The target was a WGR domain-containing protein from a Caldilineaceae bacterium, possibly a single domain of it: MNSYHFINHSDGHRAGRTYSVWMQPNLFGKWVVVRVHGGRSRAAVMIVTVVENREAGERLIRQICRMRALHGYDAQASHNLST

The starting binder was a nanobody: QVQLQESGGGLVQAGGSLRLSCAASGGDIGLYQMAWFRQAPGKAREFAAGIISPAGYTDYEDSVKGRFTISRDNAKNTMYLQMNSLKPEDTAVYYCAAGPLGGRAILFRPEDFDYWGKGTQVTVSS

This is the structural model for those sequences.
Amino acid sequence: MNSYHFINHSDGHRAGRTYSVWMQPNLFGKWVVVRVHGGRSRAAVMIVTVVENREAGERLIRQICRMRALHGYDAQASHNLST
Amino acid sequence: QVQLQESGGGLVQAGGSLRLSCAASGGDIGLYQMAWFRQAPGKAREFAAGIISPAGYTDYEDSVKGRFTISRDNAKNTMYLQMNSLKPEDTAVYYCAAGPLGGRAILFRPEDFDYWGKGTQVTVSS
Repeated sequence: MNSYHFINHSDGHRAGRTYSVWMQPNLFGKWVVVRVHGGRSRAAVMIVTVVENREAGERLIRQICRMRALHGYDAQASHNLST
Repeated sequence: QVQLQESGGGLVQAGGSLRLSCAASGGDIGLYQMAWFRQAPGKAREFAAGIISPAGYTDYEDSVKGRFTISRDNAKNTMYLQMNSLKPEDTAVYYCAAGPLGGRAILFRPEDFDYWGKGTQVTVSS
């Protein structure tokens, strides 16, 4: 399962804010895209989106990664964990 | 119903290490957010470390960062907490917990965890 992790370098007061995104099955066998907004000064917030199928989830993740790059986030190395 | 059982607690000298285990049954930990909470005598239960599988997203309470490492082995359905450079202030009952993934929530709030172990005592002597 591939995961994508980003850190924001756009300005000093937001430096170190993080964003993580991946997809996984939920308890009901549906695919979900999980997004976590994190950072040193803030509690992490998780957002879970049910997607129609695996391919829809992959498309959503690509769109999210593009949007994060436009908003000053730099991609970190992908962290690929075994299932 | 997920059932959780902690092990690995004990008495250790300051500067020492312990590894806690949280064995799960009745559910796949890869589908849950998982966390360790701890409760020192006379204090409220507090978040120590959390992990979301399968991505391996982790976060830690500030006082344990760099000393504690949370991990999991999905094949054994078990979560671990490696605790290094232990201090007397780490003395507490340590609880593992599991909760569903869903909606929009602040991560690792105790209120979002449905399943809890009975706890394992960690005592760090000076």

Numbering is sequential along each chain and follows no antibody scheme. All structures and binding changes here came from computation, not from experiment.

The site lay mainly on the target's strands, and all three of the nanobody's binding loops reached it. In CDR1, L31 and Y32 rested against target L27, and the G30 backbone hydrogen-bonded to target Q24. CDR2 covered target W22 with I52, A55 and Y57. CDR3 ran along target A44 to V48, pairing backbone with backbone through G103, A105 and L107.

Each mutant was built on and compared with the reference, the best design up to that point, beginning with the starting nanobody.

## Mutant 1

Carrying S53G and A105R, the binder was predicted to attach more firmly. In CDR3, R105 kept alanine's backbone bond to target M46 and added packing against it, plausibly through the hydrocarbon stem of arginine. In CDR2, G53 gave up serine's backbone bond to target Q24, while binder P54 replaced A55 against target W22. Neither change could be credited alone, and both entered the reference.

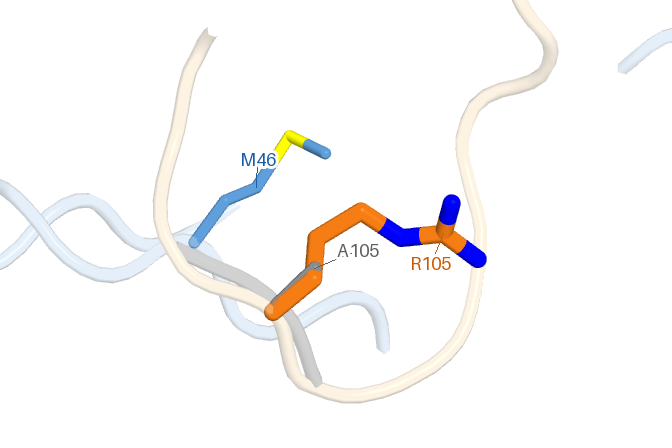
A105R beside target M46, with the old side chain gray, the new one orange and target residues blue, as in all close-ups. Here and below, any dashes link polar atoms that lie close in one sampled model; the description keeps to bonds found in a majority of the models.

## Mutant 2

For G102V, G103D and R105D, the computed change in binding was negligible. V102, like glycine, only grazed the target. D103 still hydrogen-bonded to the backbone of target V48. D105 let go of target M46, but binder R104 took over the backbone bond, so CDR3 seemed able to compensate by rearranging. The reference stayed.

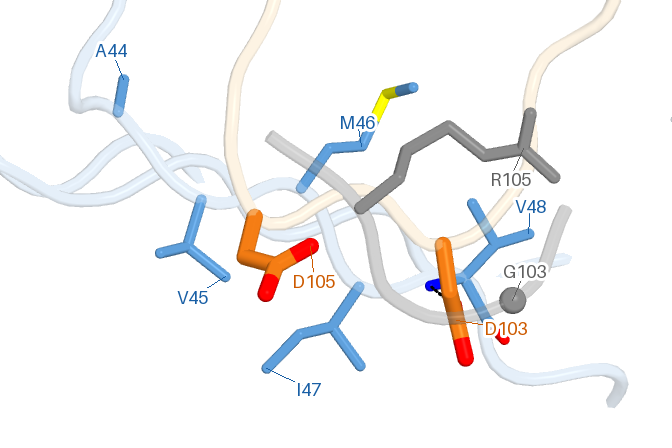
G103D and R105D with target A44 through V48.

## Mutant 3

With L31M, Y32V and G103L, the binder was predicted to bind far worse than the reference. M31 lost leucine's contact with target L27 and took over the bond to target Q24 from binder G30. V32 still touched L27, and L103 kept its backbone bond to target V48. Poorer coverage of the hydrophobic L27 may have contributed, though these modest shifts did not explain so large a loss.

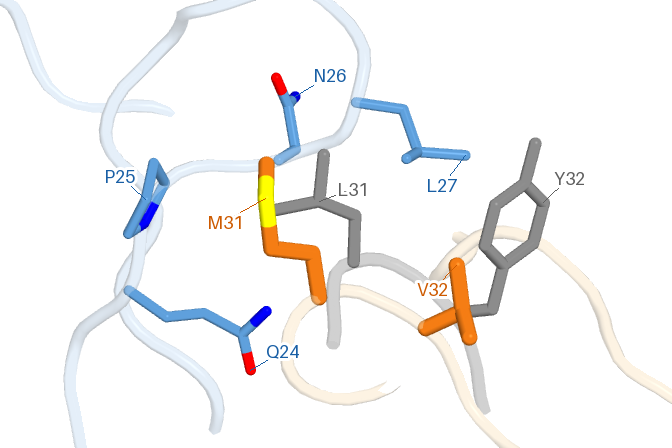
L31M and Y32V with target Q24, P25, N26 and L27.

## Mutant 4

With A55P and G102T introduced, the predicted affinity held about steady. P55 settled against target S3, which alanine had only brushed, and T102 remained on the fringe. Binder P54 meanwhile lost its packing against target W22 and Q24. Gains and losses apparently cancelled, and neither change was kept.

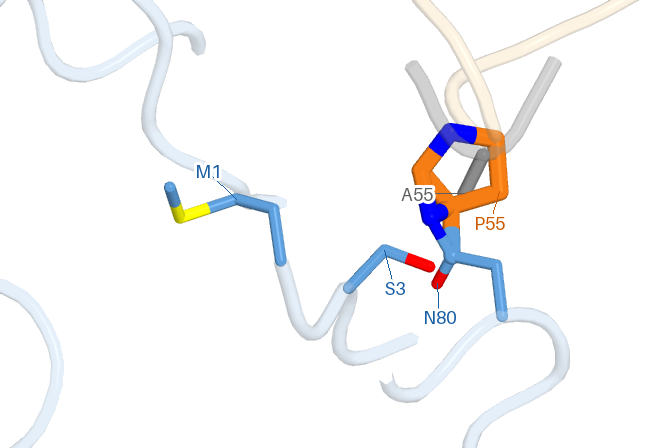
A55P with target M1, S3 and N80.

## Mutant 5

Carrying L31G, Y32I and R105L, the binder was expected to attach far less firmly. It could not be placed reliably on the target, so its contacts were unknown. Glycine removed the side chain that had covered target P25 and L27, and isoleucine replaced the ring beside it. This again suggested a sensitive CDR1, although replacing R105 at target M46 could also have mattered.

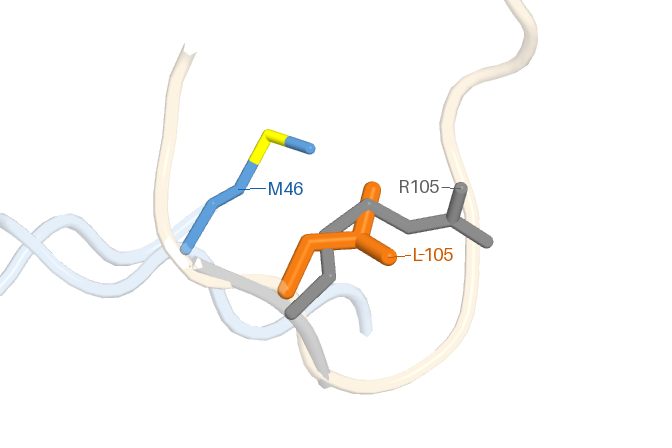
R105L with target M46.

## Mutant 6

For G53A, P100E and R105K, the computed result was a decrease in binding. K105 reproduced arginine's contacts with target M46, A53 gained a backbone bond to target Q24, and E100 newly reached target L27. However, binder G30 and L101 both lost Q24. That disturbance, or a charge placed against a hydrophobic leucine, may have outweighed the gains.

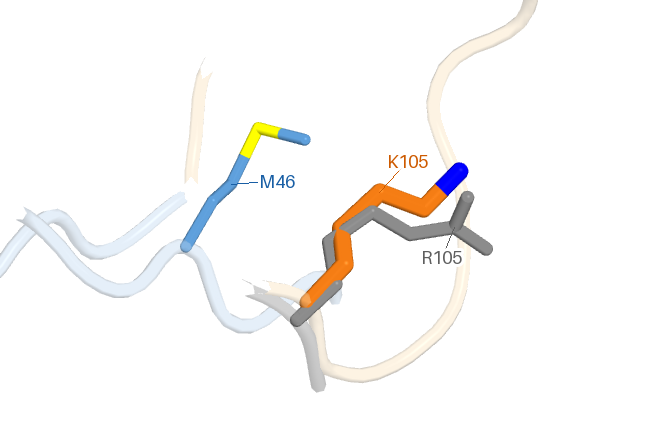
R105K with target M46.

## Mutant 7

With L101D, G103W and R104P, the binder was predicted to bind far worse than the reference, and no trustworthy complex emerged. Aspartate put a charge where leucine had lain against target Q24 and M46, and tryptophan added great bulk near target V48. Proline, replacing the arginine against target I47, restricted the backbone and removed its amide hydrogen. Any of these could have upset the pairing of CDR3.

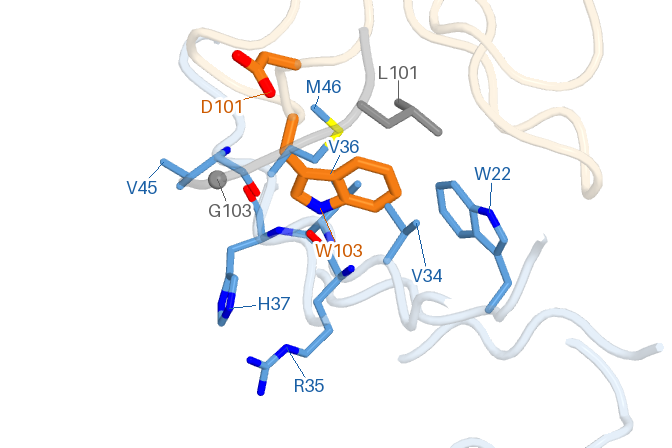
L101D and G103W laid onto the earlier design's pose, with target W22, V34 through H37, V45 and M46.

## Mutant 8

With Y57W, L101G and R104L introduced, the predicted affinity fell sharply, again without a dependable binding arrangement. Tryptophan enlarged the ring that had covered target S20, W22 and V36. Glycine stripped away the side chain against target Q24 and M46, and leucine replaced the arginine at target I47. The result could not be assigned to any one change.

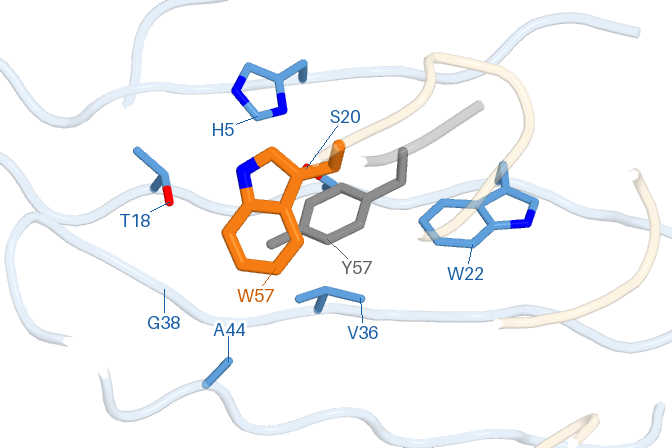
Y57W with nearby target residues, including S20, W22, V36 and A44.

## Mutant 9

Carrying P54F, G103N and R104T, the binder was predicted to attach more firmly. F54 reached target P25 and made a backbone bond to target Q24, plausibly using the amide hydrogen that proline lacks. N103 hydrogen-bonded to the backbone of target V48. T104 left arginine's contact with target I47, packed against M46 and took over the backbone bond from binder R105. Small polar residues appeared to suit this exposed stretch of strand. All three changes joined the reference.

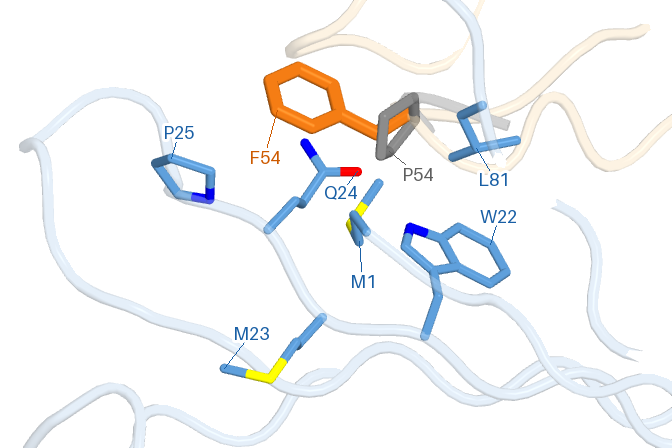
P54F with target M1, W22 through P25, and L81.

## Mutant 10

For F54H, A55L and G102P, the computed effect was weaker binding. H54 kept target Q24 but lost phenylalanine's contacts with M1 and P25. L55 touched target W22 as alanine had, and P102 gained packing against target M46. Binder G30 and L101 both lost Q24, which may have cost more than the proline added.

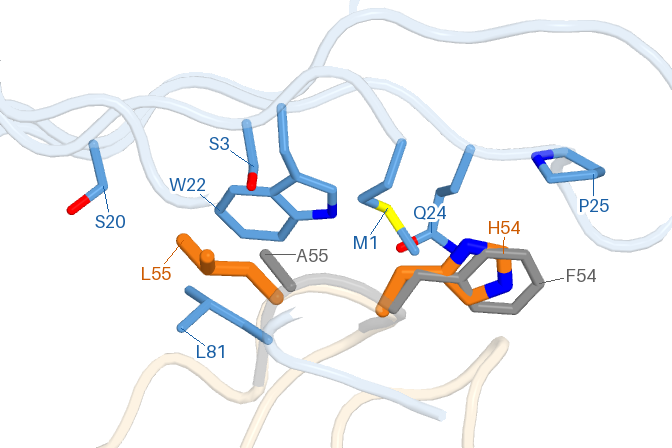
F54H and A55L with nearby target residues, including M1, W22, Q24 and P25.

## Mutant 11

With Y57L and L101H, the binder was predicted to bind worse than the reference. L57 kept target W22 and V36 and even added S20, but leucine offers less flat surface than an aromatic ring. H101 lay against target M46 instead of Q24, and binder G30 lost its Q24 bond. Either the smaller side chain at 57 or the more polar one at 101 could have been responsible.

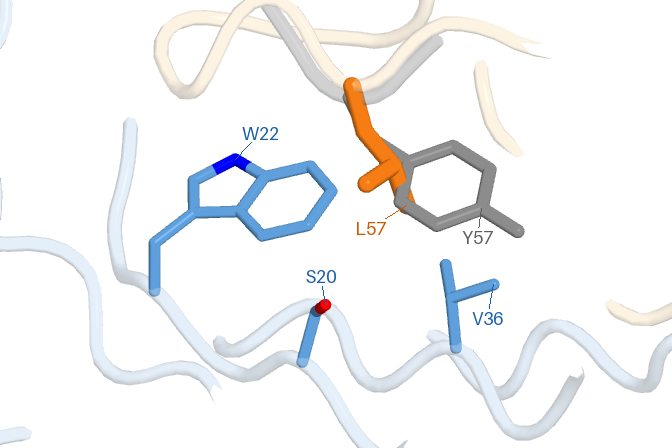
Y57L with target S20, W22 and V36.

## Mutant 12

With F54P, A55P and N103G introduced, the predicted affinity fell. P54 lost phenylalanine's packing and its bond to target Q24, while P55 left target W22 for L81. G103 still paired with target V48, but binder T104 lost M46. Consecutive prolines probably bent CDR2 away from its site, although the reversal at 103 may have contributed.

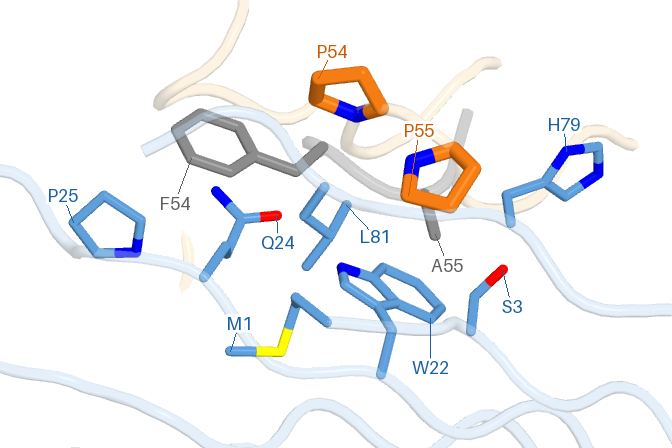
F54P and A55P with nearby target residues, including W22, Q24, P25 and L81.

## Mutant 13

Carrying G30R, L31P and R105A, the binder was expected to attach less firmly. R30 lost glycine's bond to target Q24 and only skimmed T83. P31 took over that bond and stayed against target L27, while A105 gained a backbone bond to target M46. Binder L101 shifted from Q24 to M46. With so much preserved, the contacts gave no clear explanation.

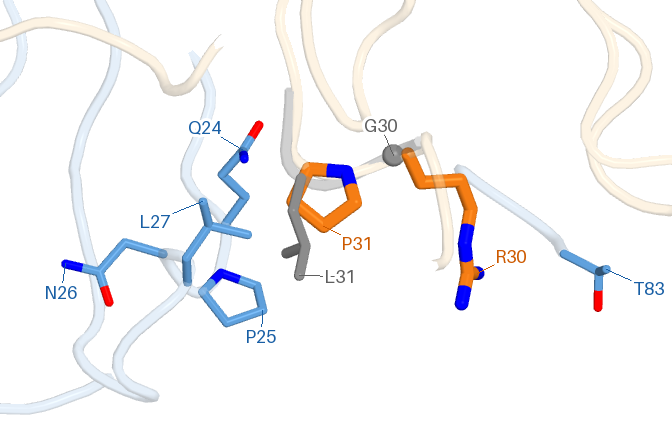
L31P and G30R with target Q24 through L27, and T83.

## Mutant 14

For F54L and G102N, computed binding was essentially unchanged. L54 lost target M1 and P25 but kept both the packing and the backbone bond at Q24. N102 hardly met the target, like glycine before it. An aromatic ring at 54 therefore seemed dispensable. The reference was retained.

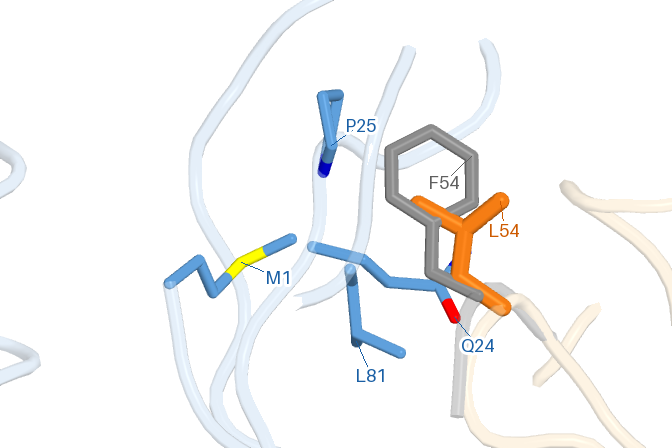
F54L with target M1, Q24, P25 and L81.

## Mutant 15

With I52V, Y57W and L107M, the binder was predicted to bind better than the reference. The shorter V52 kept target W22 and released M46. W57 retained W22 and V36, reached A44 and hydrogen-bonded to S20, as the nitrogen in its larger ring permits. M107 kept leucine's backbone bond to target A44 and extended its packing to V36 and V45, probably fitting this hydrophobic patch more fully.

All three changes were carried forward. Y57W had also appeared in mutant 8, so that loss more likely arose from its companion changes.

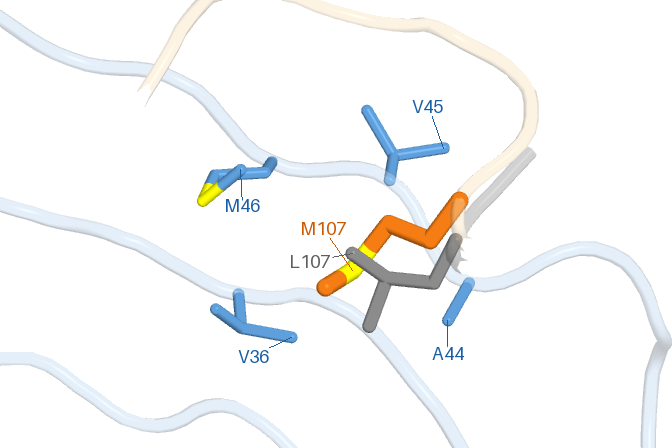
L107M with target V36, A44, V45 and M46.

## Mutant 16

With F54M, L101H and G102D introduced, the predicted affinity fell steeply. M54 kept target Q24 but lost P25, H101 added a hydrogen bond to Q24, and D102 remained peripheral. Binder G30 lost Q24, N103 lost target V48, and the backbone bond to target M46 passed from T104 to R105. The new histidine bond apparently could not offset this loosening of CDR1 and CDR3.

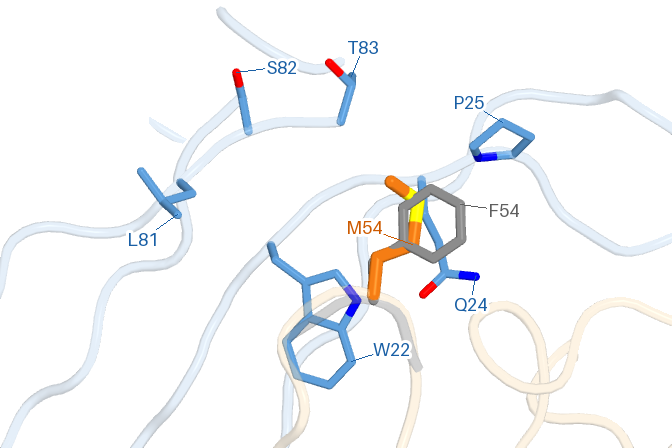
F54M with target W22, Q24, P25 and L81 through T83.

## The best design

Mutant 15 was the best overall and was predicted to bind far better than the starting nanobody. It carried I52V, S53G, P54F, Y57W, G103N, R104T, A105R and L107M, and its modelled interface was a confident one.

Its sequence was: QVQLQESGGGLVQAGGSLRLSCAASGGDIGLYQMAWFRQAPGKAREFAAGIVGFAGWTDYEDSVKGRFTISRDNAKNTMYLQMNSLKPEDTAVYYCAAGPLGNTRIMFRPEDFDYWGKGTQVTVSS

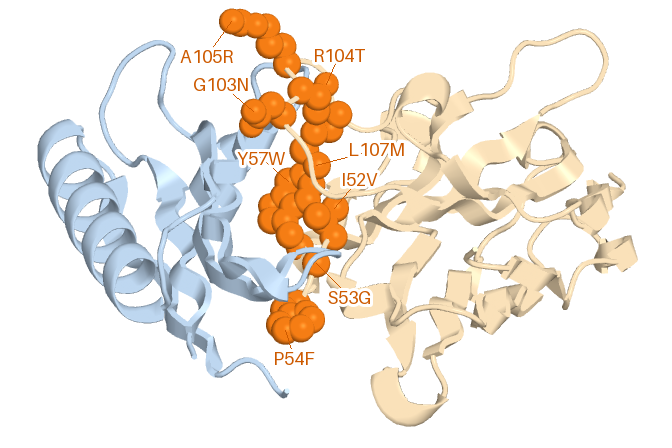
The whole final complex, with the target pale blue, the binder pale orange and side chains that differ from the start as orange spheres.

## What this target wants

Because changes always came in groups, preferences at single positions remained inferences. The predictions favored hydrophobic coverage of target W22, V36 and A44 to M46, with tryptophan at binder 57, methionine at 107, and compact V52 and A55 against W22. Along target A44 to V48, they favored hydrogen bonds to the backbone from binder 103, 104 and 107, with asparagine at 103 and threonine at 104. Every mutant with a bulky hydrophobe at 103, or leucine or proline at 104, was predicted to bind far worse.

Around target Q24 to L27, the predictions favored keeping binder G30, L31 and Y32, together with phenylalanine or leucine at 54. Losing the bond between G30 and target Q24 always accompanied weaker predicted binding, as did every replacement of binder L101. Position 102 accepted valine, threonine or asparagine without evident gain. Overall, the predictions favored fuller hydrophobic packing while avoiding disturbance of the backbone bonds at target Q24 and along the A44 to V48 stretch.